Designing a minibinder for a polyphosphate polymerase domain

This site mixes exposed strands, whose backbone needs hydrogen-bond partners, with greasy side chains and closely spaced acids and bases. A binder has to satisfy the backbone and cover the nonpolar surface without stranding a charge. The target is a polyphosphate polymerase domain-containing protein from the Terrabacteria group.

Target sequence: MQQVARQEKKYLTDVASATRLRGRLRHVLHEDEHGGADGYRVRSLYFDTVNDRDYEEKFAGTDPRRKVRLRIYDPHAEKALLEMKQTSGEHQLKRSLELSRNEAKRLITGDLSWMPRRPEPFAAEMYGVIQMHGYRPKAIVEYRRRAFVARELKTRITFDSDIRAT

Starting binder: SIRKRTFKSIPSLVLRYLERARRRGGKDGGDDDELVLVEIEAEIDEDDDDDDDDEERRRKIRKFVKRLAKVLQ

Modelled complex:
């Protein structure tokens, strides 16, 4: 389980600019080579409440903001990350729980009976949040990712392309 | 429609990516015009109360990330 405050900035650019930036990044960061030279696929299942409250809170300007997603990294999808991201002002806190394939499938179908049996305090918190607010799967986003990392400040810079949503 | 479902559950910048890609139409759907979403994540460095053994490398990384963010603006 991960409980650290992180900042996160997102940008849109074009392929030419991204290529130049990745070239410069190789001199400073190490490329995370999960899927080889062309990167790897990432598939994320985003949750929202029964009444879509997370969406309404964002556009009404209310704080804090909460997002829940299940992320699967190919290849073979033996593990998944259940993540909760909370925003207060300019600060973001991202926490995650690693799930087995079986746990992820059960979560997707609405079977949460396994969550209280996990030893991590965050698992109990996620169980309560999902039950209290009626979080359910809403959308799948998939893209190709290339990631560059440094141990210092747990720095991670990612380039996502070919983004599709259902 | 995908806009309504996407807008309710997908992060805003992913939605903006998809909107920009749609505006380009079939002509603009080629590889030359493809958009790339860049995300920069790091721990908030509140202080350097951990000693200085990694400080020079941390400073280099912070500087590079700042330059990168400026270029992407």
């Amino acid at each position: 389980m991960q409980q650290v405050a992180r900042q996160e900035k997102k940008y849109l650019t074009d392929v030419a600019s991204a290529t130049r930036l990745r070239g410069r990044l190789r001199h400073v960061l190490h490329e995370d080579e999960h899927g080889g030279a062309d990167g790897y696929r990432v598939r994320s299942l985003y949750f929202d409440t029964v009444n879509d409250r997370d969406y309404e809170e964002k556009f009404a300007g209310t704080d804090p903001r909460r997002k829940v997603r299940l992320r699967i990294y190919d290849p073979h999808a033996e593990k998944a990350l259940l993540e909760m991201k909370q925003t207060s002002g300019e600060h973001q806190l991202k926490r995650s729980l690693e799930l087995s394939r079986n746990e992820a499938k059960r979560l997707i179908t609405g079977d949460l009976s396994w969550m209280p049996r996990r030893p991590e305090p965050f698992a109990a918190e996620m169980y309560g949040v999902i039950q209290m607010h009626g979080y359910r799967p809403k959308a799948i986003v998939e893209y190709r990712r290339r990631a560059f990392v440094a141990r210092e400040l747990k720095t991670r810079i990612t380039f996502d392309s070919d983004i599709r949503a259902t | 429609s995908i806009r309504k479902r996407t807008f309710k559950s997908i992060p805003s910048l992913v939605l903006r990516y998809l909107e920009r890609a749609r505006r380009r139409g079939g002509k603009d759907g080629g590889d030359d015009d493809e958009l790339v979403l860049v995300e920069i994540e790091a721990e908030i460095d509140e202080d350097d109360d951990d000693d200085d053994d990694d400080e020079e490398r941390r400073r280099k990384i912070r500087k590079f990330v700042k330059r990168l963010a400026k270029v992407l603006q």

All structures and binding changes described here come from computation, with no laboratory measurement behind them.

The 73-residue binder has two helices and a strand, which pairs with target backbone along Ala5 to Thr13 on one side and Leu153 to Asp160 on the other. Each variant is compared with the parent sequence, the best design so far, and its edits are dropped unless stated otherwise.

Problem: What happens with asparagine in place of Glu41 on the binder's strand and tryptophan in place of Val71 on its second helix?

Solution: The modelled interaction gets weaker. Asn41 keeps the backbone hydrogen bond to target Arg156 but gives up the glutamate's salt bridges to Arg6 and Lys94. Trp71 rests against target Leu21 and Arg24, where valine only grazed Arg24. The lost charge pairing may outweigh this added packing, though the edits are not tested separately.

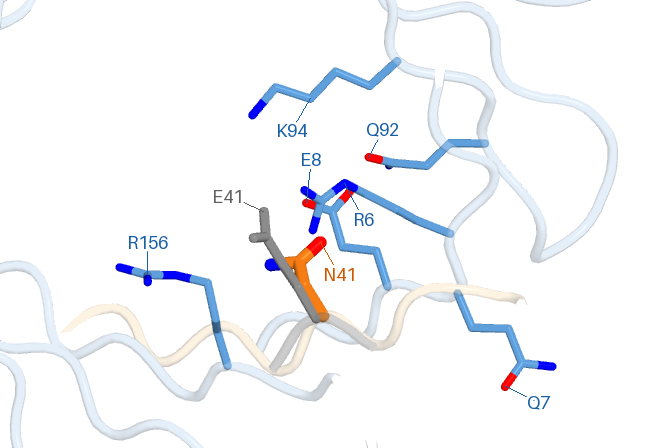
Asparagine in place of Glu41 near target Arg6, Glu8 and Lys94, with the old side chain gray, the new one orange and target residues blue. Throughout, dashed lines are the polar contacts of just the one model drawn; the text goes by what most predictions agree on, which may be fewer bonds.

Problem: How does valine in place of Ala42, on the binder's strand, compare?

Solution: Predicted affinity falls. Both residues make the same backbone hydrogen bond to target Gln7, and valine's branched side chain finds no partner. Valine generally suits strands, and the contacts leave this decline unexplained.

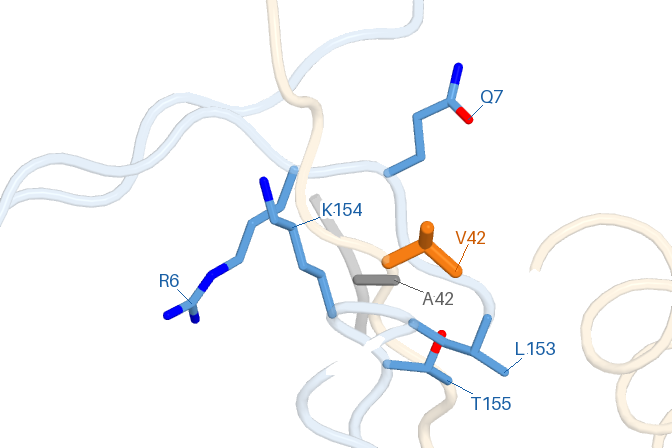
Valine in place of Ala42, beside target Gln7 and Leu153.

Problem: Near the end of the binder's second helix, what comes of alanine in place of Val71 and aspartate in place of Leu72?

Solution: The pair weakens the modelled interaction. The old side chains lightly touched target Arg24 and Leu21, respectively. In a shifted pose, Ala71 has no lasting contact, while Asp72 forms a salt bridge with target Arg66 and a hydrogen bond with Gln86. A new salt bridge evidently need not compensate for leaving a nonpolar patch.

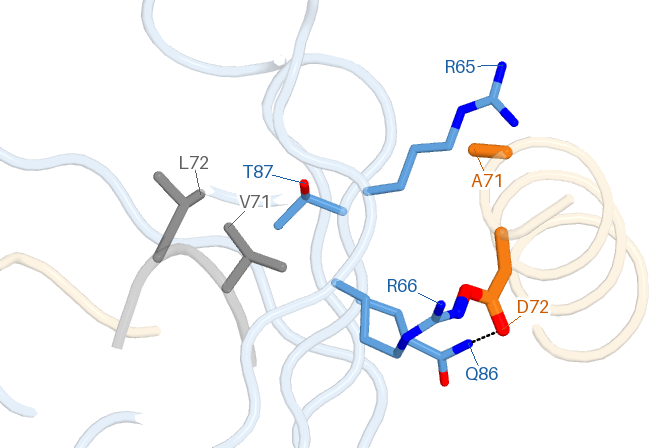
Alanine at 71 and aspartate at 72 near target Arg66 and Gln86, with the old binder overlaid on the new pose.

Problem: What follows from lysine in place of Arg16 in the binder's first helix and phenylalanine in place of Arg57 in its second?

Solution: There is a fall in predicted affinity. Lys16 reaches target Leu12, where arginine had no stable partner, and Phe57 adds Leu153 to the old contact with Glu152. However, the pose moves and binder Glu43 loses its salt bridge to target Lys154.

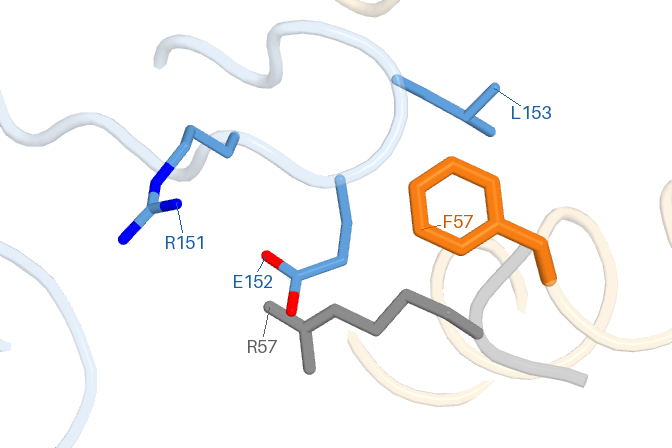
Phenylalanine in place of Arg57 near target Glu152 and Leu153, with the old binder overlaid.

Problem: What does leucine in place of binder Arg57 do on its own?

Solution: The modelled interaction weakens. Arginine lay against target Glu152, whereas leucine only brushes Leu153 as the binder shifts. A long, positive side chain plausibly suits this acidic neighbour better than a hydrophobic one, which would also fit the phenylalanine result.

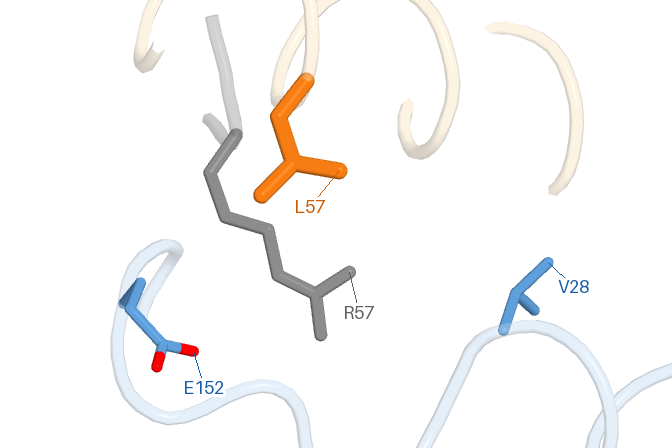
Leucine in place of Arg57, with target Val28 and Glu152.

Problem: What is the effect of alanine in place of Arg67, in the binder's second helix?

Solution: Predicted affinity drops. Arg67 sat close to target Arg24, and alanine removes that like-charge pairing but has no steady contact of its own. The contacts do not explain the loss, so apparent repulsion alone is a poor guide to trimming a side chain.

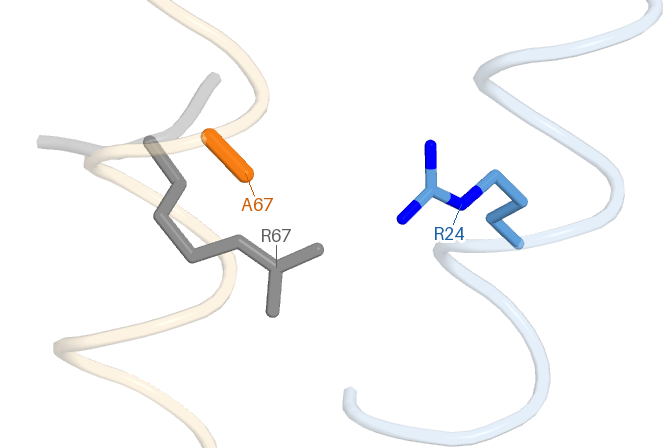
Alanine in place of Arg67, near target Arg24.

Problem: How does the binder fare with alanine in place of Leu18 in its first helix and glutamine in place of Glu43 on its strand?

Solution: Its modelled interaction is weaker, and it cannot be placed reliably on the target. Glu43 had lain against target Val4, Leu153 and Lys154, forming a salt bridge with the lysine that neutral glutamine cannot make. Leu18 had no regular target contact but may support the fold. Either edit could be responsible.

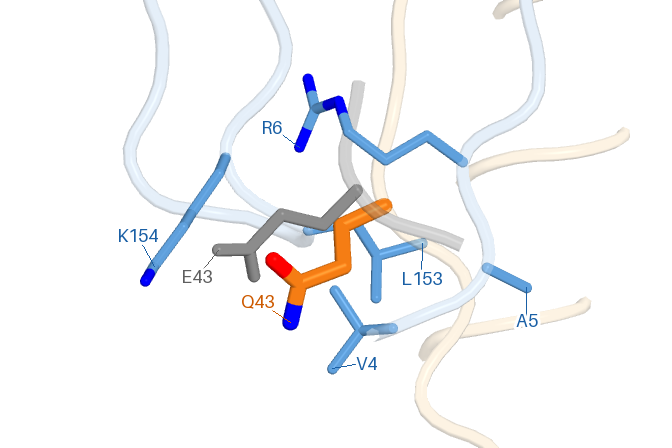
Glutamine in place of Glu43, with target Val4, Leu153 and Lys154.

Problem: What results from asparagine in place of Leu13 in the binder's first helix and tyrosine in place of Arg57?

Solution: Predicted affinity falls sharply, and the binder's position is too uncertain to assign contacts. Tyrosine removes the positive charge beside target Glu152. Leu13 had no consistent target partner, but asparagine is polar and a poor helix former, so damage to the fold may contribute.

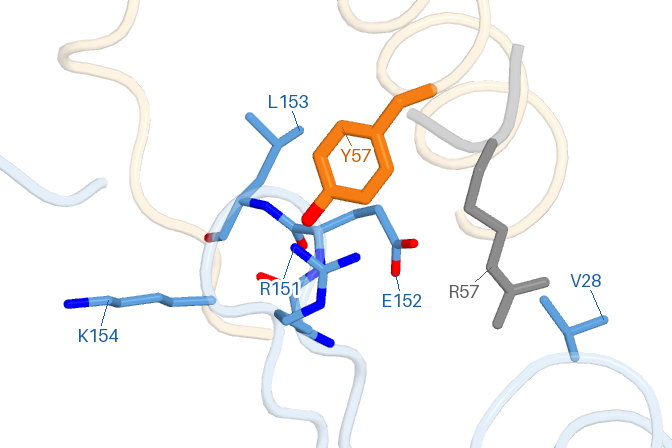
Tyrosine in place of Arg57, laid onto the parent's pose near target Glu152 and Leu153.

Problem: What happens with serine in place of Glu39 on the binder's strand and leucine in place of Glu46 in the loop after it?

Solution: The modelled interaction gets stronger. Glu39 had a salt bridge to target Arg145 but also sat near the acids Glu8 and Asp160. Serine sheds both attraction and repulsion while keeping the backbone bond to Thr158. Leu46 lies against target Val4 and Ala5 and makes a backbone hydrogen bond to Gln3, where glutamate had no stable contact. The pose shifts, and either less acid crowding or longer strand pairing could explain the gain. Both edits enter the parent sequence.

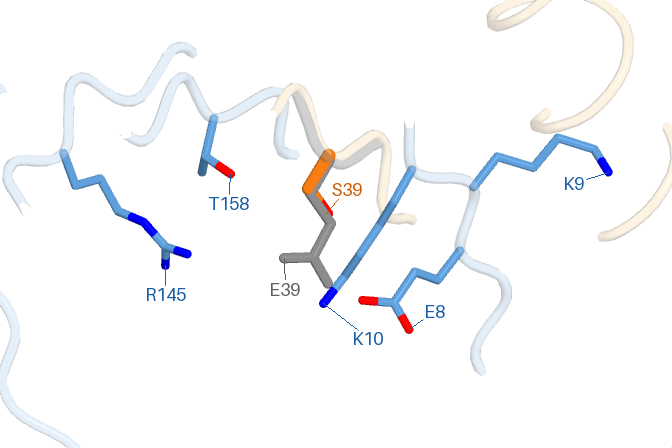
Serine in place of Glu39, among target Glu8, Lys10, Arg145 and Thr158.

Problem: How does glutamate in place of Asp52, in the binder's second helix, compare?

Solution: Predicted affinity stays about level. Neither residue holds a contact with the target, and the edit keeps the charge while adding just a methylene group.

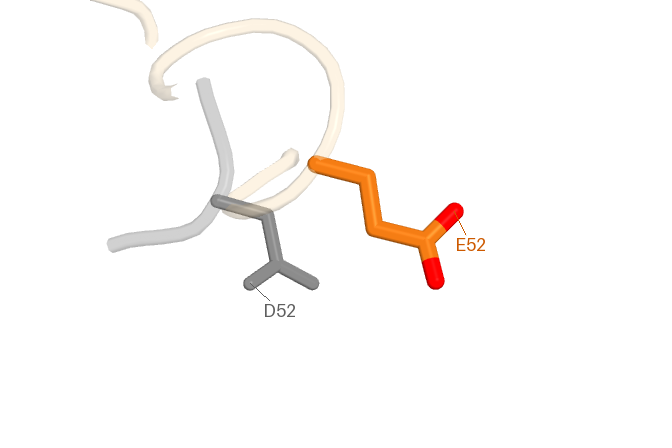
Glutamate in place of Asp52, with no target residue close enough to show.

Problem: What comes of aspartate in place of Glu34, in the loop before the binder's strand, and lysine in place of Glu55 in its second helix?

Solution: The modelled interaction hardly changes. The shorter Asp34 keeps a backbone hydrogen bond to target Val15 but loses packing there and a hydrogen bond to the Asp162 backbone. Lys55 gives up a glancing contact with target His91. These contacts seem to contribute little.

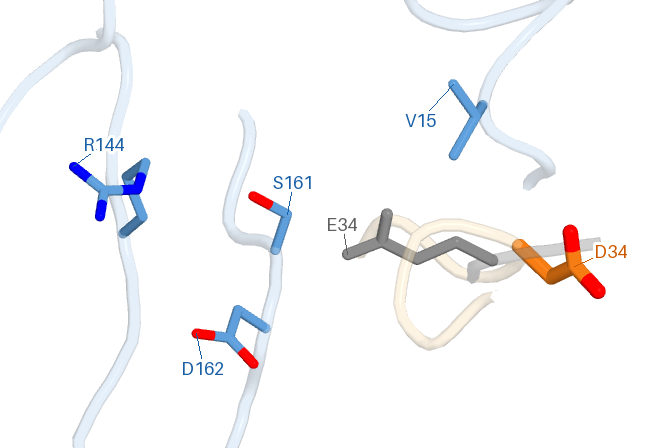
Aspartate in place of Glu34, near target Val15 and Asp162.

Problem: What follows from tryptophan in place of Tyr17 in the binder's first helix and lysine in place of loop residue Asp31?

Solution: Predicted affinity is essentially unchanged. Tyr17 lay against target Leu12 and Ile163 and hydrogen-bonded to the Asp162 backbone, while tryptophan has no lasting contact. Position 31 skims target Val15 with either charge. Binder Leu35 now meets target Leu12, perhaps offsetting the loss.

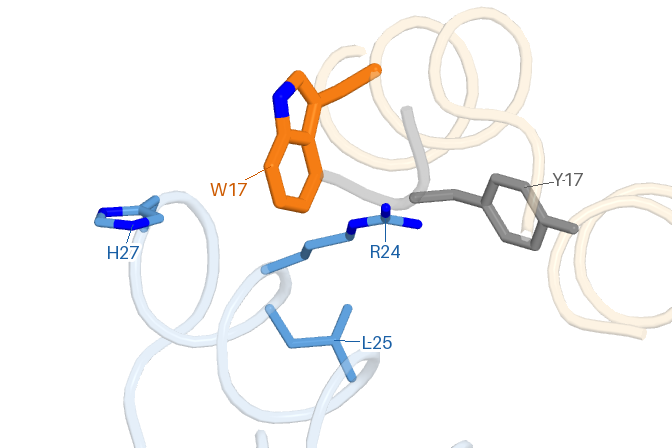
Tryptophan in place of Tyr17 near target Arg24, Leu25 and His27, with the old binder overlaid.

Problem: What does alanine in place of Lys8, in the binder's first helix, do?

Solution: It leaves the modelled interaction much as it was. The hydrogen bond to target Asp48 comes from the binder's backbone, so alanine keeps it, and also touches Pro64. The lysine's charge appears dispensable.

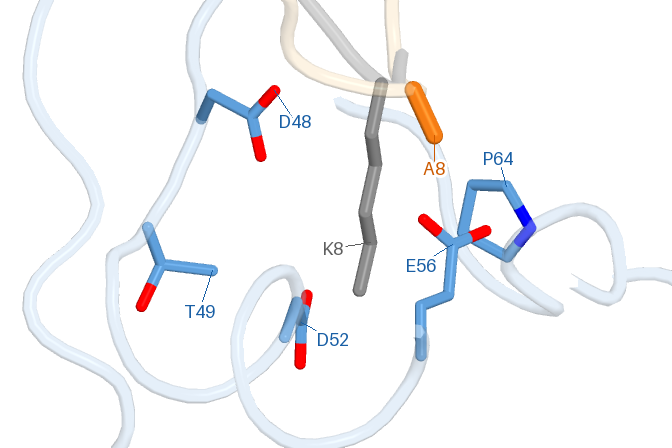
Alanine in place of Lys8, near target Asp48 and Pro64.

Problem: How does glutamate in place of Lys4, early in the same helix, fare?

Solution: Predicted affinity holds about steady. Neither side chain has a stable target partner, which probably explains why reversing the charge is tolerated.

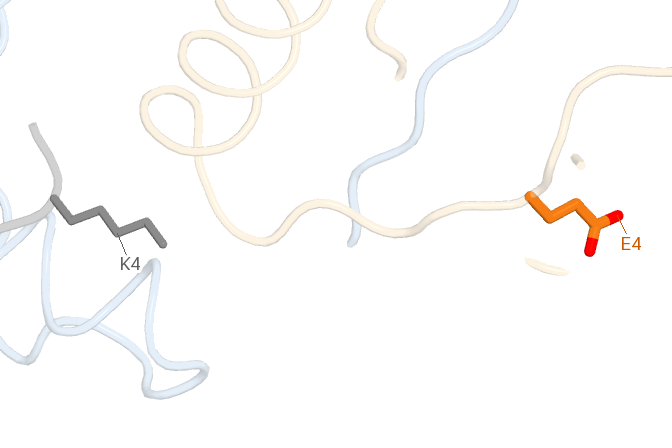
Glutamate in place of Lys4, with the old binder overlaid and no target residue close enough to show.

Problem: What results from arginine in place of Lys8 and tyrosine in place of Arg62, in the binder's second helix?

Solution: The modelled interaction becomes weaker. The pose shifts, position 8 loses its backbone bond to target Asp48, and Tyr62 loses the contact arginine made with Gln7. The Asp48 bond also vanished at little cost with glutamate at 4, so suspicion falls on Tyr62, although no variant isolates it.

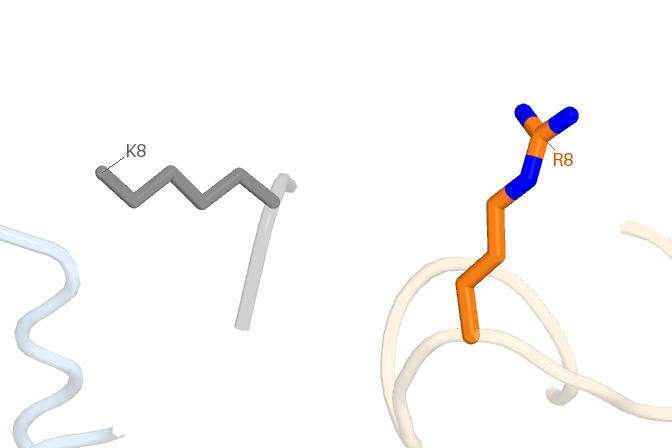
Arginine in place of Lys8, with the old binder overlaid and no target residue close enough to show.

Problem: What happens with valine in place of Tyr17 and arginine in place of Val36, on the binder's strand?

Solution: Predicted affinity goes down, and the binder takes a different pose. Val36 had covered target Val15, Ala18 and Phe159 while pairing with the Thr13 backbone; arginine has only a backbone bond to Val15. Val17 loses the tyrosine's contacts, but tryptophan did so without an evident penalty. Putting a charge at the greasy patch is therefore the likelier cause.

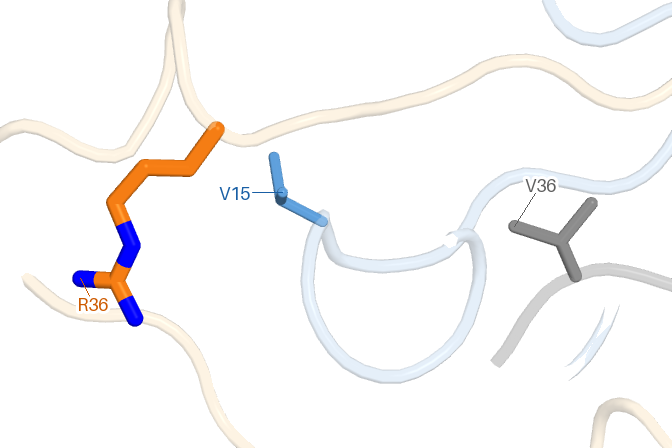
Arginine in place of Val36 near target Val15, with the old binder overlaid.

Problem: What is the effect of phenylalanine in place of binder Leu72?

Solution: The modelled interaction loses strength. In the present parent, leucine nestles against target Leu21 and Ile157; phenylalanine keeps only Leu21, and the pose moves. A flat, rigid ring may fit this patch less well than an aliphatic side chain.

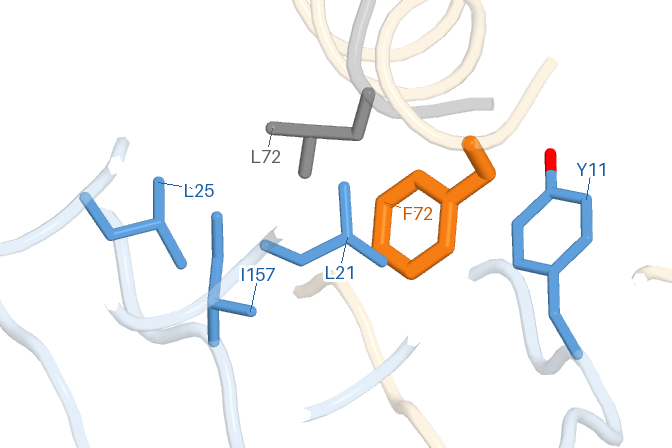
Phenylalanine in place of Leu72, among target Tyr11, Leu21, Leu25 and Ile157.

Problem: How does tyrosine in place of Ala42, on the binder's strand, compare?

Solution: Predicted affinity rises. Tyrosine keeps the backbone bond to target Gln7 and adds packing and a further hydrogen bond with that residue. The pose adjusts, bringing binder Pro11, Leu15 and Tyr17 against target Lys9, Tyr11 and Arg20, respectively. Valine gained nothing here, so reach and polarity probably matter more than simple bulk. The edit joins the parent sequence.

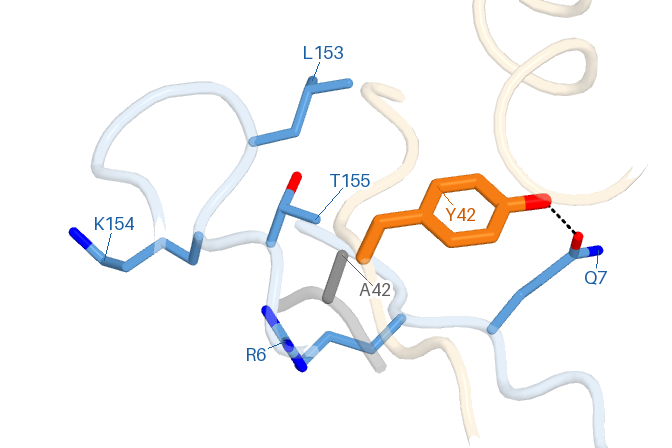
Tyrosine in place of Ala42, beside target Gln7 and Leu153.

Problem: What comes of aspartate in place of Ile10, in the binder's first helix?

Solution: The modelled interaction gets far weaker. Isoleucine only lightly touched target Leu153 and Thr155, and aspartate instead grazes Lys67 and Lys85. The pose shifts, and the contacts just gained by binder Pro11, Leu15 and Tyr17 disappear. Ile10 may help position the helix, a nonpolar role that a charge would disrupt.

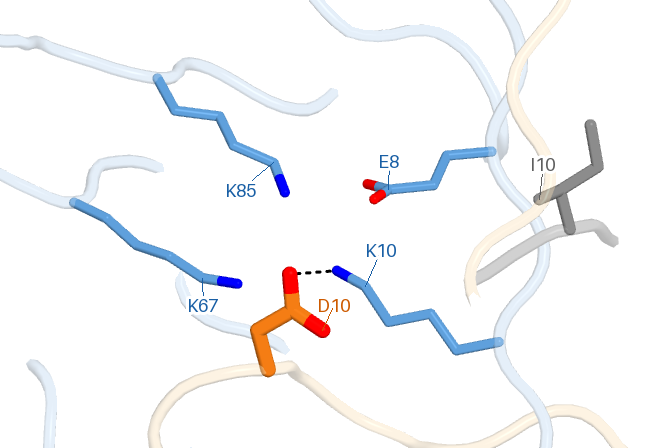
Aspartate in place of Ile10 near target Lys67 and Lys85, with the old binder overlaid.

The best design overall carries serine at 39, tyrosine at 42 and leucine at 46. Its interface is modelled with confidence, and its predicted affinity is far above that of the start.

Final binder: SIRKRTFKSIPSLVLRYLERARRRGGKDGGDDDELVLVSIEYEIDLDDDDDDDDEERRRKIRKFVKRLAKVLQ

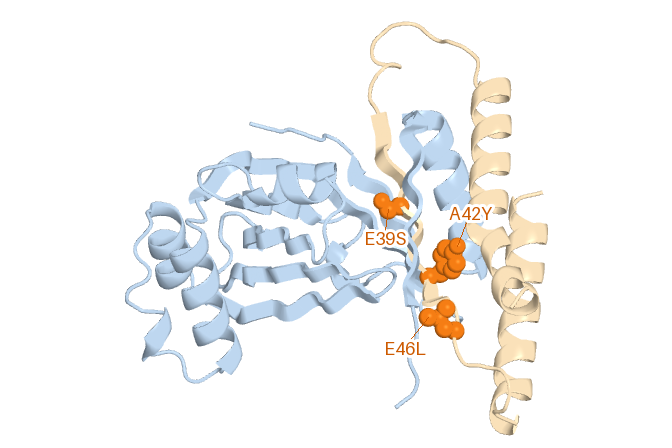
The final complex, with the target pale blue, the binder pale orange and side chains that differ from the start as orange spheres.

The predictions favor a binder whose strand, from about position 36 to 44, pairs with target backbone on both sides. Along it, they favor nonpolar Val36 against target Val15, Ala18 and Phe159, with Val38 and Ile40 covering Phe159, Tyr11 and Ile157. Tyrosine suits position 42, beside target Gln7. Small, neutral Ser39 and hydrophobic Leu46 are favored as a pair, and glutamates are best retained at 41 and 43, near target Arg6 and Lys154, though that evidence comes from paired edits.

On the helices, the predictions favor nonpolar Ile10 and aliphatic Leu72, with Phe64 and Val71 covering the patch around target Val28. Arginine is preferred at 57 and 67, as judged in the starting design. Positions 4 and 52 tolerate the changes tried, as does 8 with alanine. The edits to avoid are a charge at 10, probably also at 36 and 72, valine at 42, a ring at 72 and a hydrophobic replacement at 57.